# Reading a Binding Surface: A Minibinder Against a RidA Family Protein

The target is a RidA family protein from Spirosoma, and the sequence used here may be one domain of it. RidA proteins are best known for clearing reactive enamine and imine intermediates of metabolism.

Target sequence: MSYLRNFLLWIVLASCSQAQPPTPVKVPSGYLYKVDTGIPGQTVYVCGERPYNTNGDLVGSGDLGAQTRQIFENLKTSLATVNMSLTDVTQVKYSVKDGTGTTLVSDADSQLLKTIQATYFATAPKIVEMKSVTQTVREDVLIEVEVIAVK

The site combines strand residues, among them Y31, Y33, Y45, Q91, V92, K93, E146, V147 and I148, with loop residues such as V35, D36, T37, I39 and K126. It is largely nonpolar and aromatic, with charges at E146, K93 and K126.

The binder is a 93-residue minibinder.

Starting design: DKEEFKKLFKEKLAEAVKKNNLKAEPSMFWESKSDPPKAAALVRFRKKDDDDPDSPTSRPPPIAIIPEDEFSEEAVDKAIEKAIKSYKEFLAQ

The predicted pose of the binder on its target:
């Protein structure tokens, strides 16, 4: 029986990712997974960060830019739990609910996301995909962000 | 070449999930920082009738790592088969 090949036993790692032995801090609802690359070092995949603050409130209803900024703030928090930061993010994927009717994100939204990205990442991660989608994880969420971080 | 890897991987993944009555798409592709770089893919699986991305059955898939020096259709098939097996074991617990 082989759970996730990472030997850290998925069930145990998932529980540990959500646990805070010191005074609990509300953690964003994202999913953080250690990735077994076969290469020394630490590689993590983070997805499912929501544009919610620590009270669980949506930040930036109808506002793609505000939601993106909140997701990056939550990403910082999630990466900190494994002693990483945005400087370790090497790749990013954007899925945007912007109503273009194609898989292409509008020029306006693409430029907005790149502008916000530049304010959060001193070294720009590679945008491996930016696509328009009809659905996200929640009705009021306009954007999903997935990252690979490597330390 | 990583664009050739992505195309092959997506094609093989689509075939494999259809055979196994699953949904999936590649989430991310990257190159490791090793020398030489190794191409890799990450996949999220879910059951075919599961439309809730936050569903417990949509929890993260195992990662298919395909070293550049082992790049082939056979290596991709094997990695995908291994990933699907791991997902089915996850579902069975």
């Amino acid at each position: 029986m082989s759970y996730l090949r990472n030997f850290l036993l998925w069930i145990v790692l998932a529980s540990c990712s959500q646990a805070q032995p010191p005074t609990p801090v509300k953690v964003p609802s994202g999913y953080l997974y250690k990735v077994d690359t076969g290469i020394p070092g630490q590689t993590v995949y983070v997805c499912g960060e929501r544009p919610y603050n620590t009270n669980g409130d949506l930040v930036g209803s109808g506002d793609l830019g505000a939601q993106t900024r909140q997701i990056f703030e939550n990403l910082k928090t999630s990466l900190a739990t494994v002693n990483m930061s945005l400087t370790d993010v090497t790749q990013v994927k954007y899925s945007v609910k912007d109503g273009t009717g194609t898989t292409l994100v509008s020029d306006a939204d693409s430029q907005l996301l790149k502008t916000i990205q530049a304010t959060y990442f001193a070294t720009a991660p590679k945008i491996v995909e930016m696509k328009s989608v009809t659905q996200t994880v929640r009705e009021d969420v306009l954007i999903e962000v997935e990252v690979i971080a490597v330390k | 070449d990583k664009e050739e890897f992505k195309k092959l991987f997506k094609e093989k993944l689509a075939e494999a999930v259809k055979k196994n009555n699953l949904k999936a798409e590649p989430s991310m592709f990257w190159e490791s920082k090793s020398d030489p770089p190794k191409a890799a893919a990450l996949v999220r699986f879910r059951k075919k009738d599961d439309d809730d991305p936050d569903s417990p059955t949509s929890r993260p898939p195992p990662i298919a790592i395909i070293p550049e020096d082992e790049f082939s259709e056979e290596a991709v098939d094997k990695a995908i088969e291994k990933a699907i097996k791991s997902y089915k074991e996850f579902l069975a617990q």

In the starting design, binder M28 lies against Y45, Q91, V92, E146, V147 and I148 of the target. Beside it, W30 covers V35, T43, Q91 and I148, while L42 meets Y45. The structures and binding effects described here all come from computation; none has been measured.

Each trial modifies the reference, meaning the best design so far. The starting design is the first reference.

## Trial 1

R44M/P60A/K82W/F90L changes four binder positions. On strand 2, R44 forms a salt bridge with target E146. P60, in a loop, only grazes Y33, and K82 and F90 on helix 2 have no steady target contact. Does the set help?

Result: The variant is inferior by the score, so the reference stands. The model cannot place it reliably, which leaves no new contacts to read. One plausible factor is that methionine has no charge to offer E146, but the four substitutions are not separated.

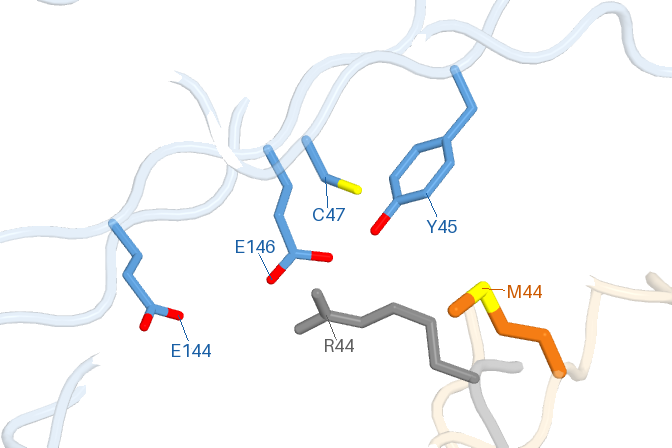
Close-up of R44M laid onto the earlier design's pose, with the old side chain gray, the new one orange and target residues Y45, C47, E144 and E146 blue. Here and below, any dashes link polar atoms that lie close in one sampled model; a bond that most other predictions lack is treated as absent in the text.

## Trial 2

L42D/F90K puts charged side chains at two positions. L42, on strand 2, rests against target Y45, whereas F90 on helix 2 touches nothing steadily. What happens to predicted affinity?

Result: It is lower, and the reference is kept. No trustworthy pose emerges for the variant. Aspartate probably suits the aromatic face of Y45 less well than leucine does, though F90K may share the blame.

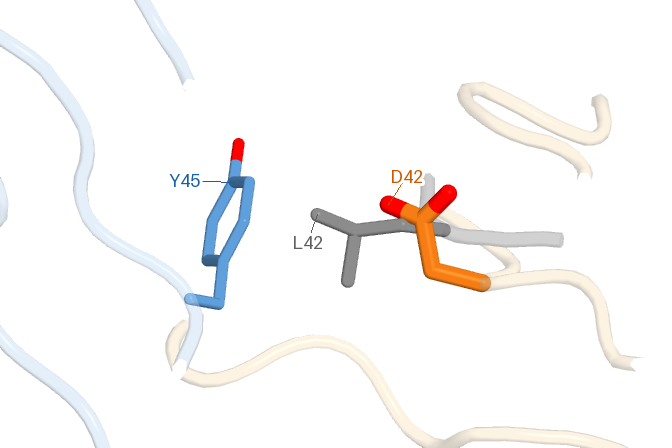
Close-up of L42D, with target residue Y45.

## Trial 3

M28E/S32Y/K33V/F90Y reaches the middle of strand 1. M28 lies against Y45, Q91, V92, E146, V147 and I148. In the nearby loop, S32 grazes I39 and K33 packs against V150; F90 has no steady contact. Is this a better or a poorer predicted binder?

Result: It is a poorer predicted binder, and the reference does not change. The variant's placement is too uncertain to interpret. A likely problem is glutamate's negative charge, set among nonpolar residues and close to E146, but the trial does not isolate M28E.

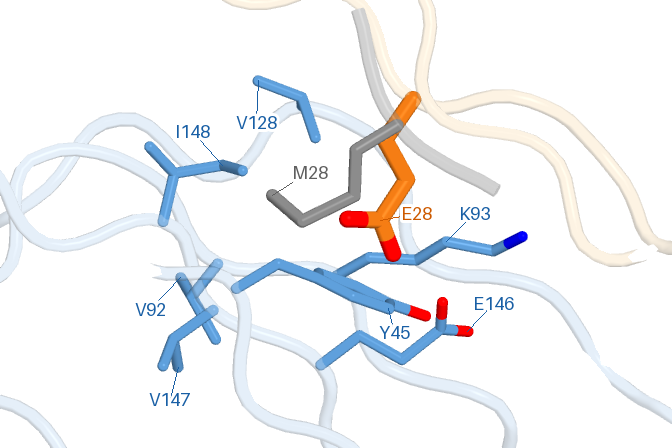
Close-up of M28E laid onto the earlier design's pose, with target residues Y45, V92, K93, V128, E146, V147 and I148.

## Trial 4

V17L/I63D pairs a helix 1 position that has no steady target contact with a strand 3 position, I63, that lightly touches V35. How does the pair fare?

Result: It underperforms in silico, leaving the reference in place. Again the model commits to no clear pose. Aspartate is charged and V35 is not, so I63D may be the costlier of the two, but this remains an inference.

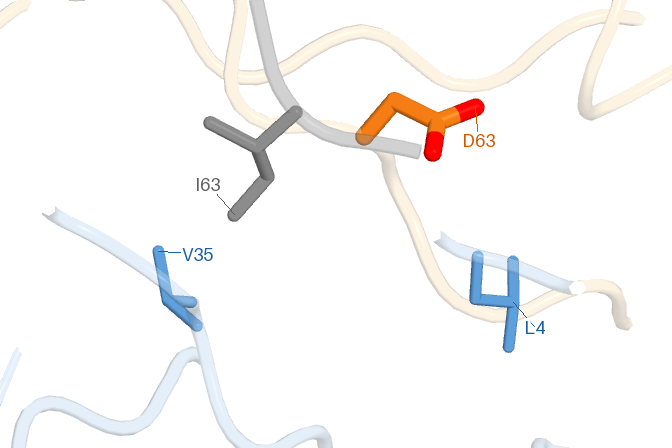
Close-up of I63D laid onto the earlier design's pose, with target residues L4 and V35.

## Trial 5

D54K/R59L/I63P/E89F spans two loop positions, strand 3 and helix 2. D54 brushes R50 and V137, R59 brushes Y33 and I63 brushes V35, while E89 has no steady contact. Does predicted affinity rise or fall?

Result: It falls, and the reference is retained. The old contacts are all slight and the new ones cannot be read with confidence, so the contacts do not explain the result.

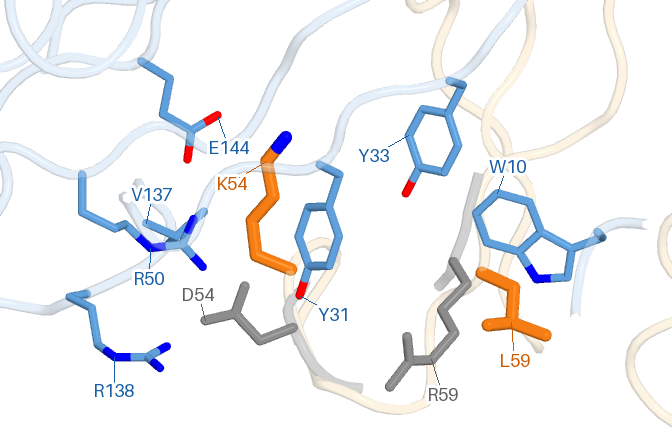
Close-up of D54K and R59L laid onto the earlier design's pose, with target residues W10, Y31, Y33, R50, V137, R138 and E144.

## Trial 6

K82V/E89L replaces two charged residues on helix 2 with nonpolar ones. Neither K82 nor E89 holds a steady contact with the target. Can such a pair matter?

Result: By the score it does, and the variant is inferior; the reference stays. With no contact before and no dependable pose after, the interface offers no explanation.

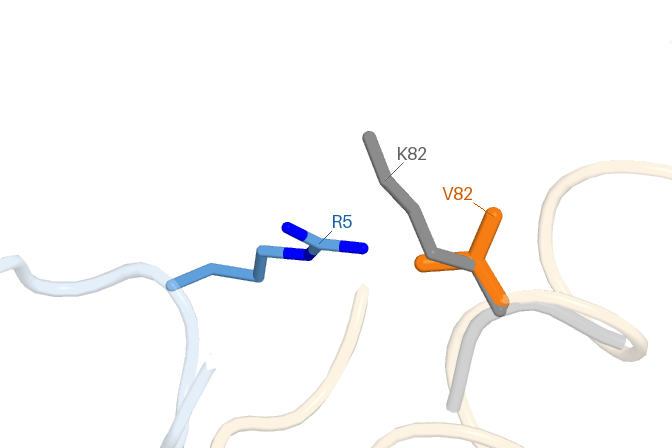
Close-up of K82V laid onto the earlier design's pose, with target residue R5.

## Trial 7

K6N/S34A/P53K/I65F combines four scattered positions. S34, in a loop, packs against target I39, and I65 on strand 3 lightly touches D36. K6 and P53 make no steady contact. Which way does the prediction go?

Result: The variant is the poorer predicted binder, so the reference remains. Its pose is not resolved with confidence. Alanine, being smaller than serine, may cover I39 less well, but nothing here singles out S34A.

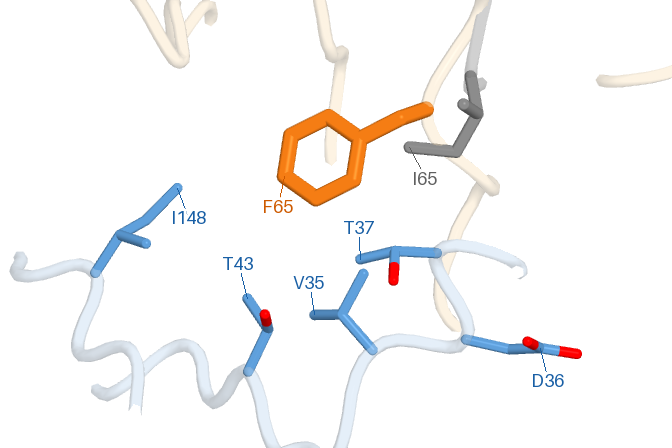
Close-up of I65F, with target residues V35, D36, T37, T43 and I148.

## Trial 8

S27R is a single substitution on strand 1. The backbone of S27 hydrogen-bonds to target K93, and its small side chain makes no listed contact. What does a long, positively charged side chain do here?

Result: It outperforms the reference in silico, and S27R is carried forward. The backbone hydrogen bond to K93 persists, and R27 gains a salt bridge with E146. The pose shifts and R44 gives up its own salt bridge with E146. The opposite charges of R27 and E146 are the likely source of the gain.

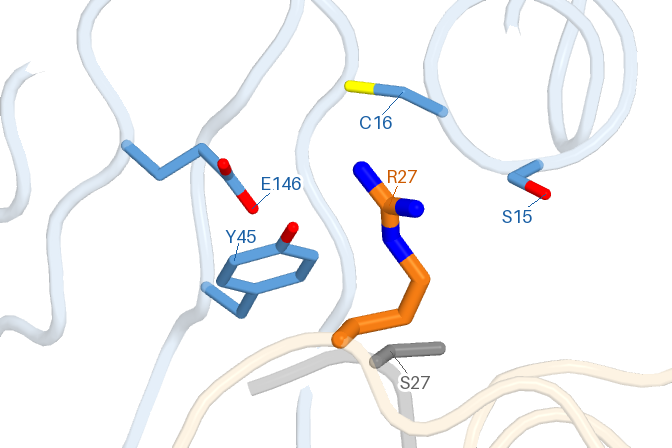
Close-up of S27R, the old binder laid onto the new pose, with target residues S15, C16, Y45 and E146.

## Trial 9

W30F/S32T adjusts strand 1 and the loop after it. In the current reference W30 packs on Q91 and I148, while S32 merely grazes I39. Is the result superior or inferior?

Result: It is superior by the score, and both substitutions join the reference. After a shift in pose, F30 still covers I148 but not Q91, and T32 now packs on I39. Threonine's extra methyl group plausibly helps at I39, although the trial cannot divide the credit.

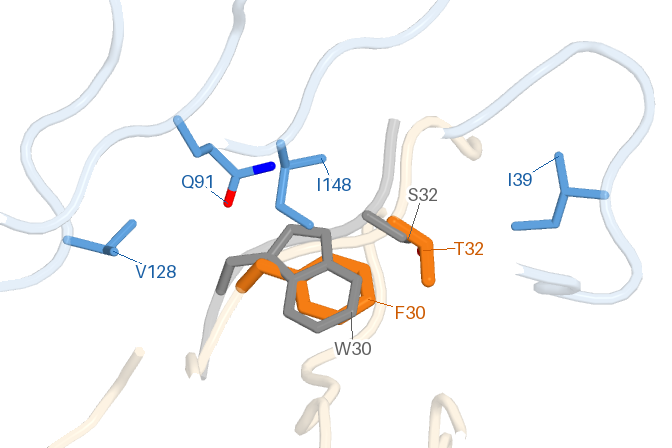
Close-up of W30F and S32T, with target residues I39, Q91, V128 and I148.

## Trial 10

K6M/M28L/E31L/R59V alters several regions at once. M28 packs on Y45, Q91, V92, V128, E146, V147 and I148. E31 has a backbone hydrogen bond to Q91 and a salt bridge with K126. K6 grazes V128, and R59 has no steady contact. How does the set compare?

Result: Predicted affinity is much lower, and the reference is unchanged. The model gives no reliable placement. Leucine cannot pair with the charge on K126 as glutamate can, which may contribute, but four substitutions arrive together.

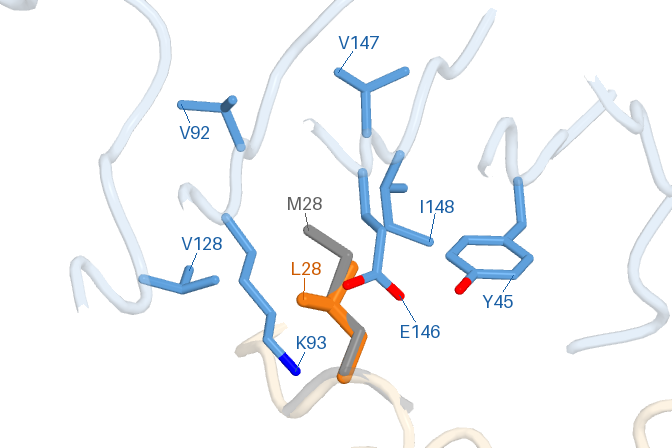
Close-up of M28L laid onto the earlier design's pose, with target residues Y45, V92, K93, V128, E146, V147 and I148.

## Trial 11

R27Y revisits strand 1 alone. R27 hydrogen-bonds to Y45, forms a salt bridge with E146 and keeps its backbone hydrogen bond to K93. Can an aromatic residue take over?

Result: The variant is a far poorer predicted binder, and R27 stays in the reference. The pose shifts, leaving Y27 with only a glancing contact to K93. Tyrosine lacks the positive charge that pairs with E146, the probable reason for the loss.

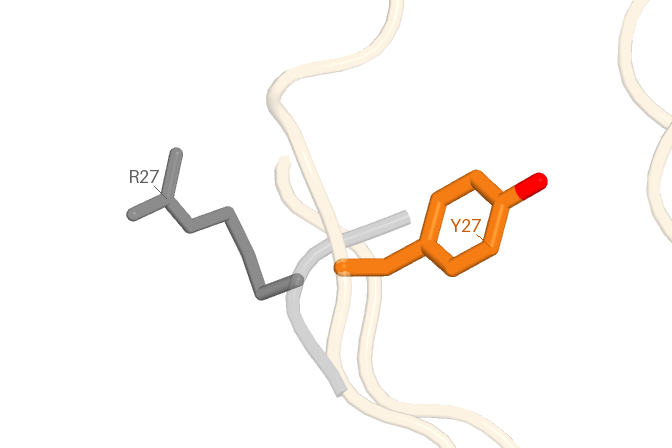
Close-up of R27Y, the old binder laid onto the new pose, with no target residue close enough to be drawn.

## Trial 12

P60A/P62T changes two prolines. P60 has no steady target contact in this reference, whereas P62, on strand 3, packs on Y33 and Y45. Does the pair improve matters?

Result: It underperforms the reference, which is kept. Neither A60 nor T62 holds a steady contact, and in the shifted pose R44 loses its hydrogen bond to Y33. The more polar threonine may suit the two tyrosines less well than proline, though P60A is not ruled out as a cause.

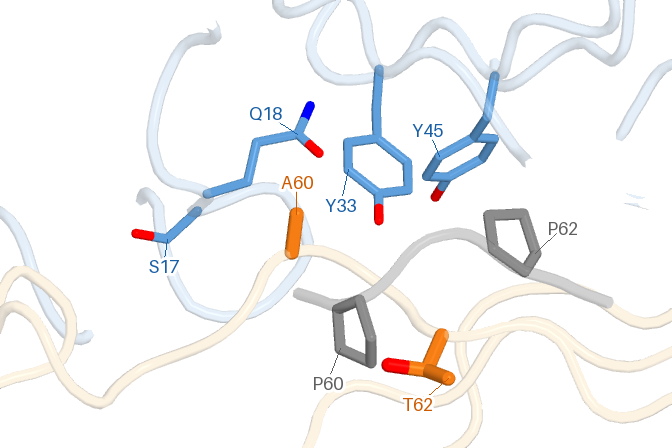
Close-up of P62T and P60A, with target residues S17, Q18, Y33 and Y45.

## Trial 13

A64Y puts a large aromatic residue on strand 3, where A64 lightly touches V35, D36 and T37. Does more surface mean stronger predicted binding?

Result: No: the variant is far inferior by the score, and A64 is retained. Y64 does pack on V35, but the pose shifts, and the salt bridge from E31 to K126 and the hydrogen bond from R44 to Y33 both disappear. Tyrosine is probably too bulky for this spot.

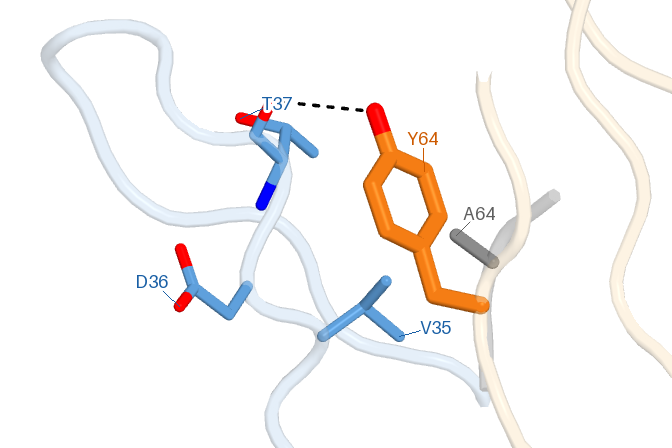
Close-up of A64Y, with target residues V35, D36 and T37.

## Trial 14

R27F/L42P/P62F/I66L touches four contacting positions. R27 binds Y45, K93 and E146 as before. L42 packs on V35 and Y45, P62 on Y33 and Y45, and I66 on T37. What is the verdict?

Result: Predicted affinity drops sharply, and the reference holds. The new pose is not dependable. Phenylalanine, like tyrosine at the same position, has no charge for E146, a likely part of the loss, but the other three substitutions may add to it.

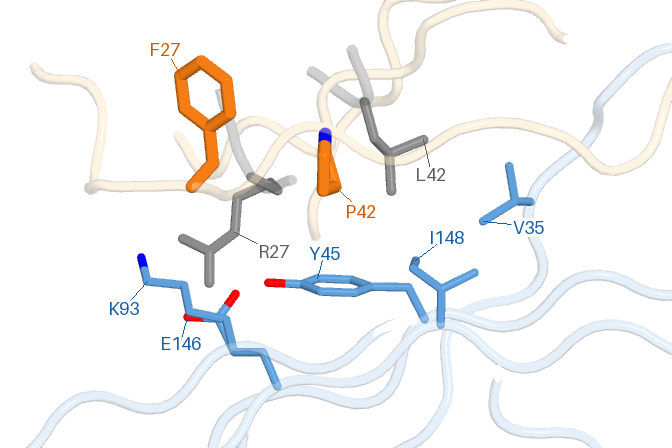
Close-up of L42P and R27F, with target residues V35, Y45, K93, E146 and I148.

## Trial 15

P61M/P62T/E68K/Y87F returns to the proline-rich segment. P61 brushes Y33, and P62 packs on Y33 and Y45; E68 and Y87 have no steady target contact. Is this set better or poorer?

Result: It is a better predicted binder, and all four substitutions enter the reference. M61 packs on Y33 and Y45, and its backbone hydrogen-bonds with that of P22, while T62 touches nothing steadily. Elsewhere T32 reaches T37, S34 packs on I39 and the K38 side chain hydrogen-bonds to the backbone of T37, while E31 loses its salt bridge with K126 and I66 its contact with T37. Methionine's long nonpolar side chain probably makes up for the contact P62 loses, but the set is untested in parts.

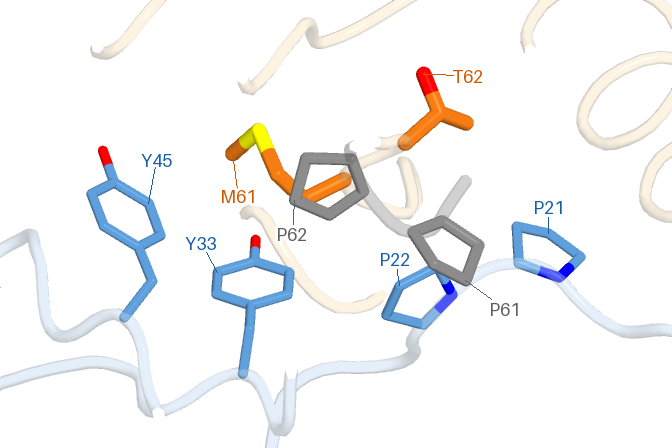
Close-up of P61M and P62T, with target residues P21, P22, Y33 and Y45.

## Trial 16

A40I/P60A enlarges one residue and trims another. A40, on strand 2, has no steady contact, while P60 now packs on target P21. What follows?

Result: The pair underperforms badly in silico, and the reference is kept. I40 gains a contact with T37, but A60 has none. The pose shifts, costing the E31 backbone hydrogen bond to Q91, the L42 contact with V35 and the R44 hydrogen bond to Y33. Alanine's smaller size may explain the lost cover on P21, but A40I could equally drive the shift.

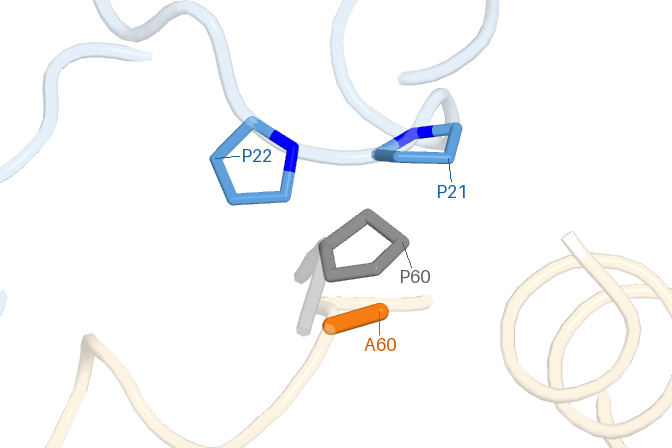
Close-up of P60A, with target residues P21 and P22.

## Trial 17

F30V/P56Q/R59Q/I63Q makes three positions more polar and one smaller. F30 packs on Q91 and I148, P56 on Y31 and I63 on V35, while R59 brushes Y33. Does the reference give way?

Result: It does not; the variant is far inferior by the score. Q63 still packs on V35, and its side chain hydrogen-bonds to the backbones of target K34 and D36. However, V30 keeps only I148, Q56 has no steady contact, M28 loses V92 and E31 loses its backbone hydrogen bond to Q91. R27 also sits close to the like charge of K93. Valine's smaller size may account for the lost contact with Q91, but no single substitution can be blamed for the whole drop.

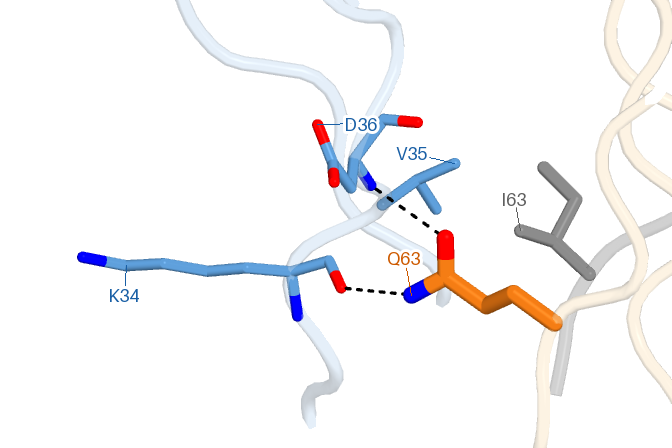
Close-up of I63Q, with target residues K34, V35 and D36.

## The best design

The reference after trial 15 is the overall best, and its predicted affinity is far higher than that of the starting design. It carries S27R, W30F, S32T, P61M, P62T, E68K and Y87F, and its interface is modelled with confidence.

Final design: DKEEFKKLFKEKLAEAVKKNNLKAEPRMFFETKSDPPKAAALVRFRKKDDDDPDSPTSRPMTIAIIPKDEFSEEAVDKAIEKAIKSFKEFLAQ

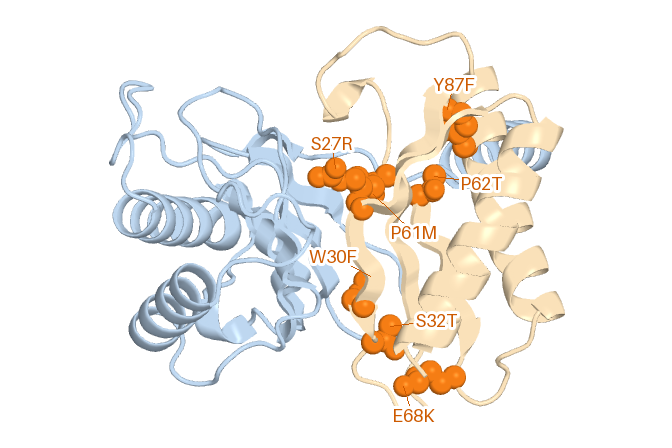
The whole final complex, with the target pale blue, the binder pale orange and the side chains that differ from the start shown as orange spheres.

## What this target wants from a binder

The predictions favor a nonpolar strand 1 flanked by well-placed charge. Position 27 gives the clearest lesson: arginine beats serine and tyrosine in single-substitution trials, and phenylalanine also fares badly within a set. A positive side chain facing E146 is favored there.

Position 28 calls for a nonpolar side chain, and methionine is the best supported: sets containing glutamate or leucine both lose. At position 30, phenylalanine belongs to a winning set and valine to a losing one, which suggests an aromatic residue over I148. Threonine at 32 suits I39 and T37, though its benefit is never isolated.

Around Y33 and Y45, the predictions favor leucine at 42 and methionine at 61. Threonine at 62 is acceptable alongside M61, but loses when paired with P60A. Proline at 60 is worth keeping, since every set with alanine there loses, though always with other changes present. Isoleucine at 63 is similarly supported against V35, as sets with aspartate, proline or glutamine all fail.

What to avoid is clearest at position 64, where tyrosine alone brings a large predicted loss: a new contact does not pay if it disturbs the rest of the interface. Negative charge at 28 or 42 also looks unwise, with the doubt that comes from grouped substitutions. Finally, helix 2 deserves caution, because changing K82 and E89 together lowers predicted affinity for reasons the contacts do not show.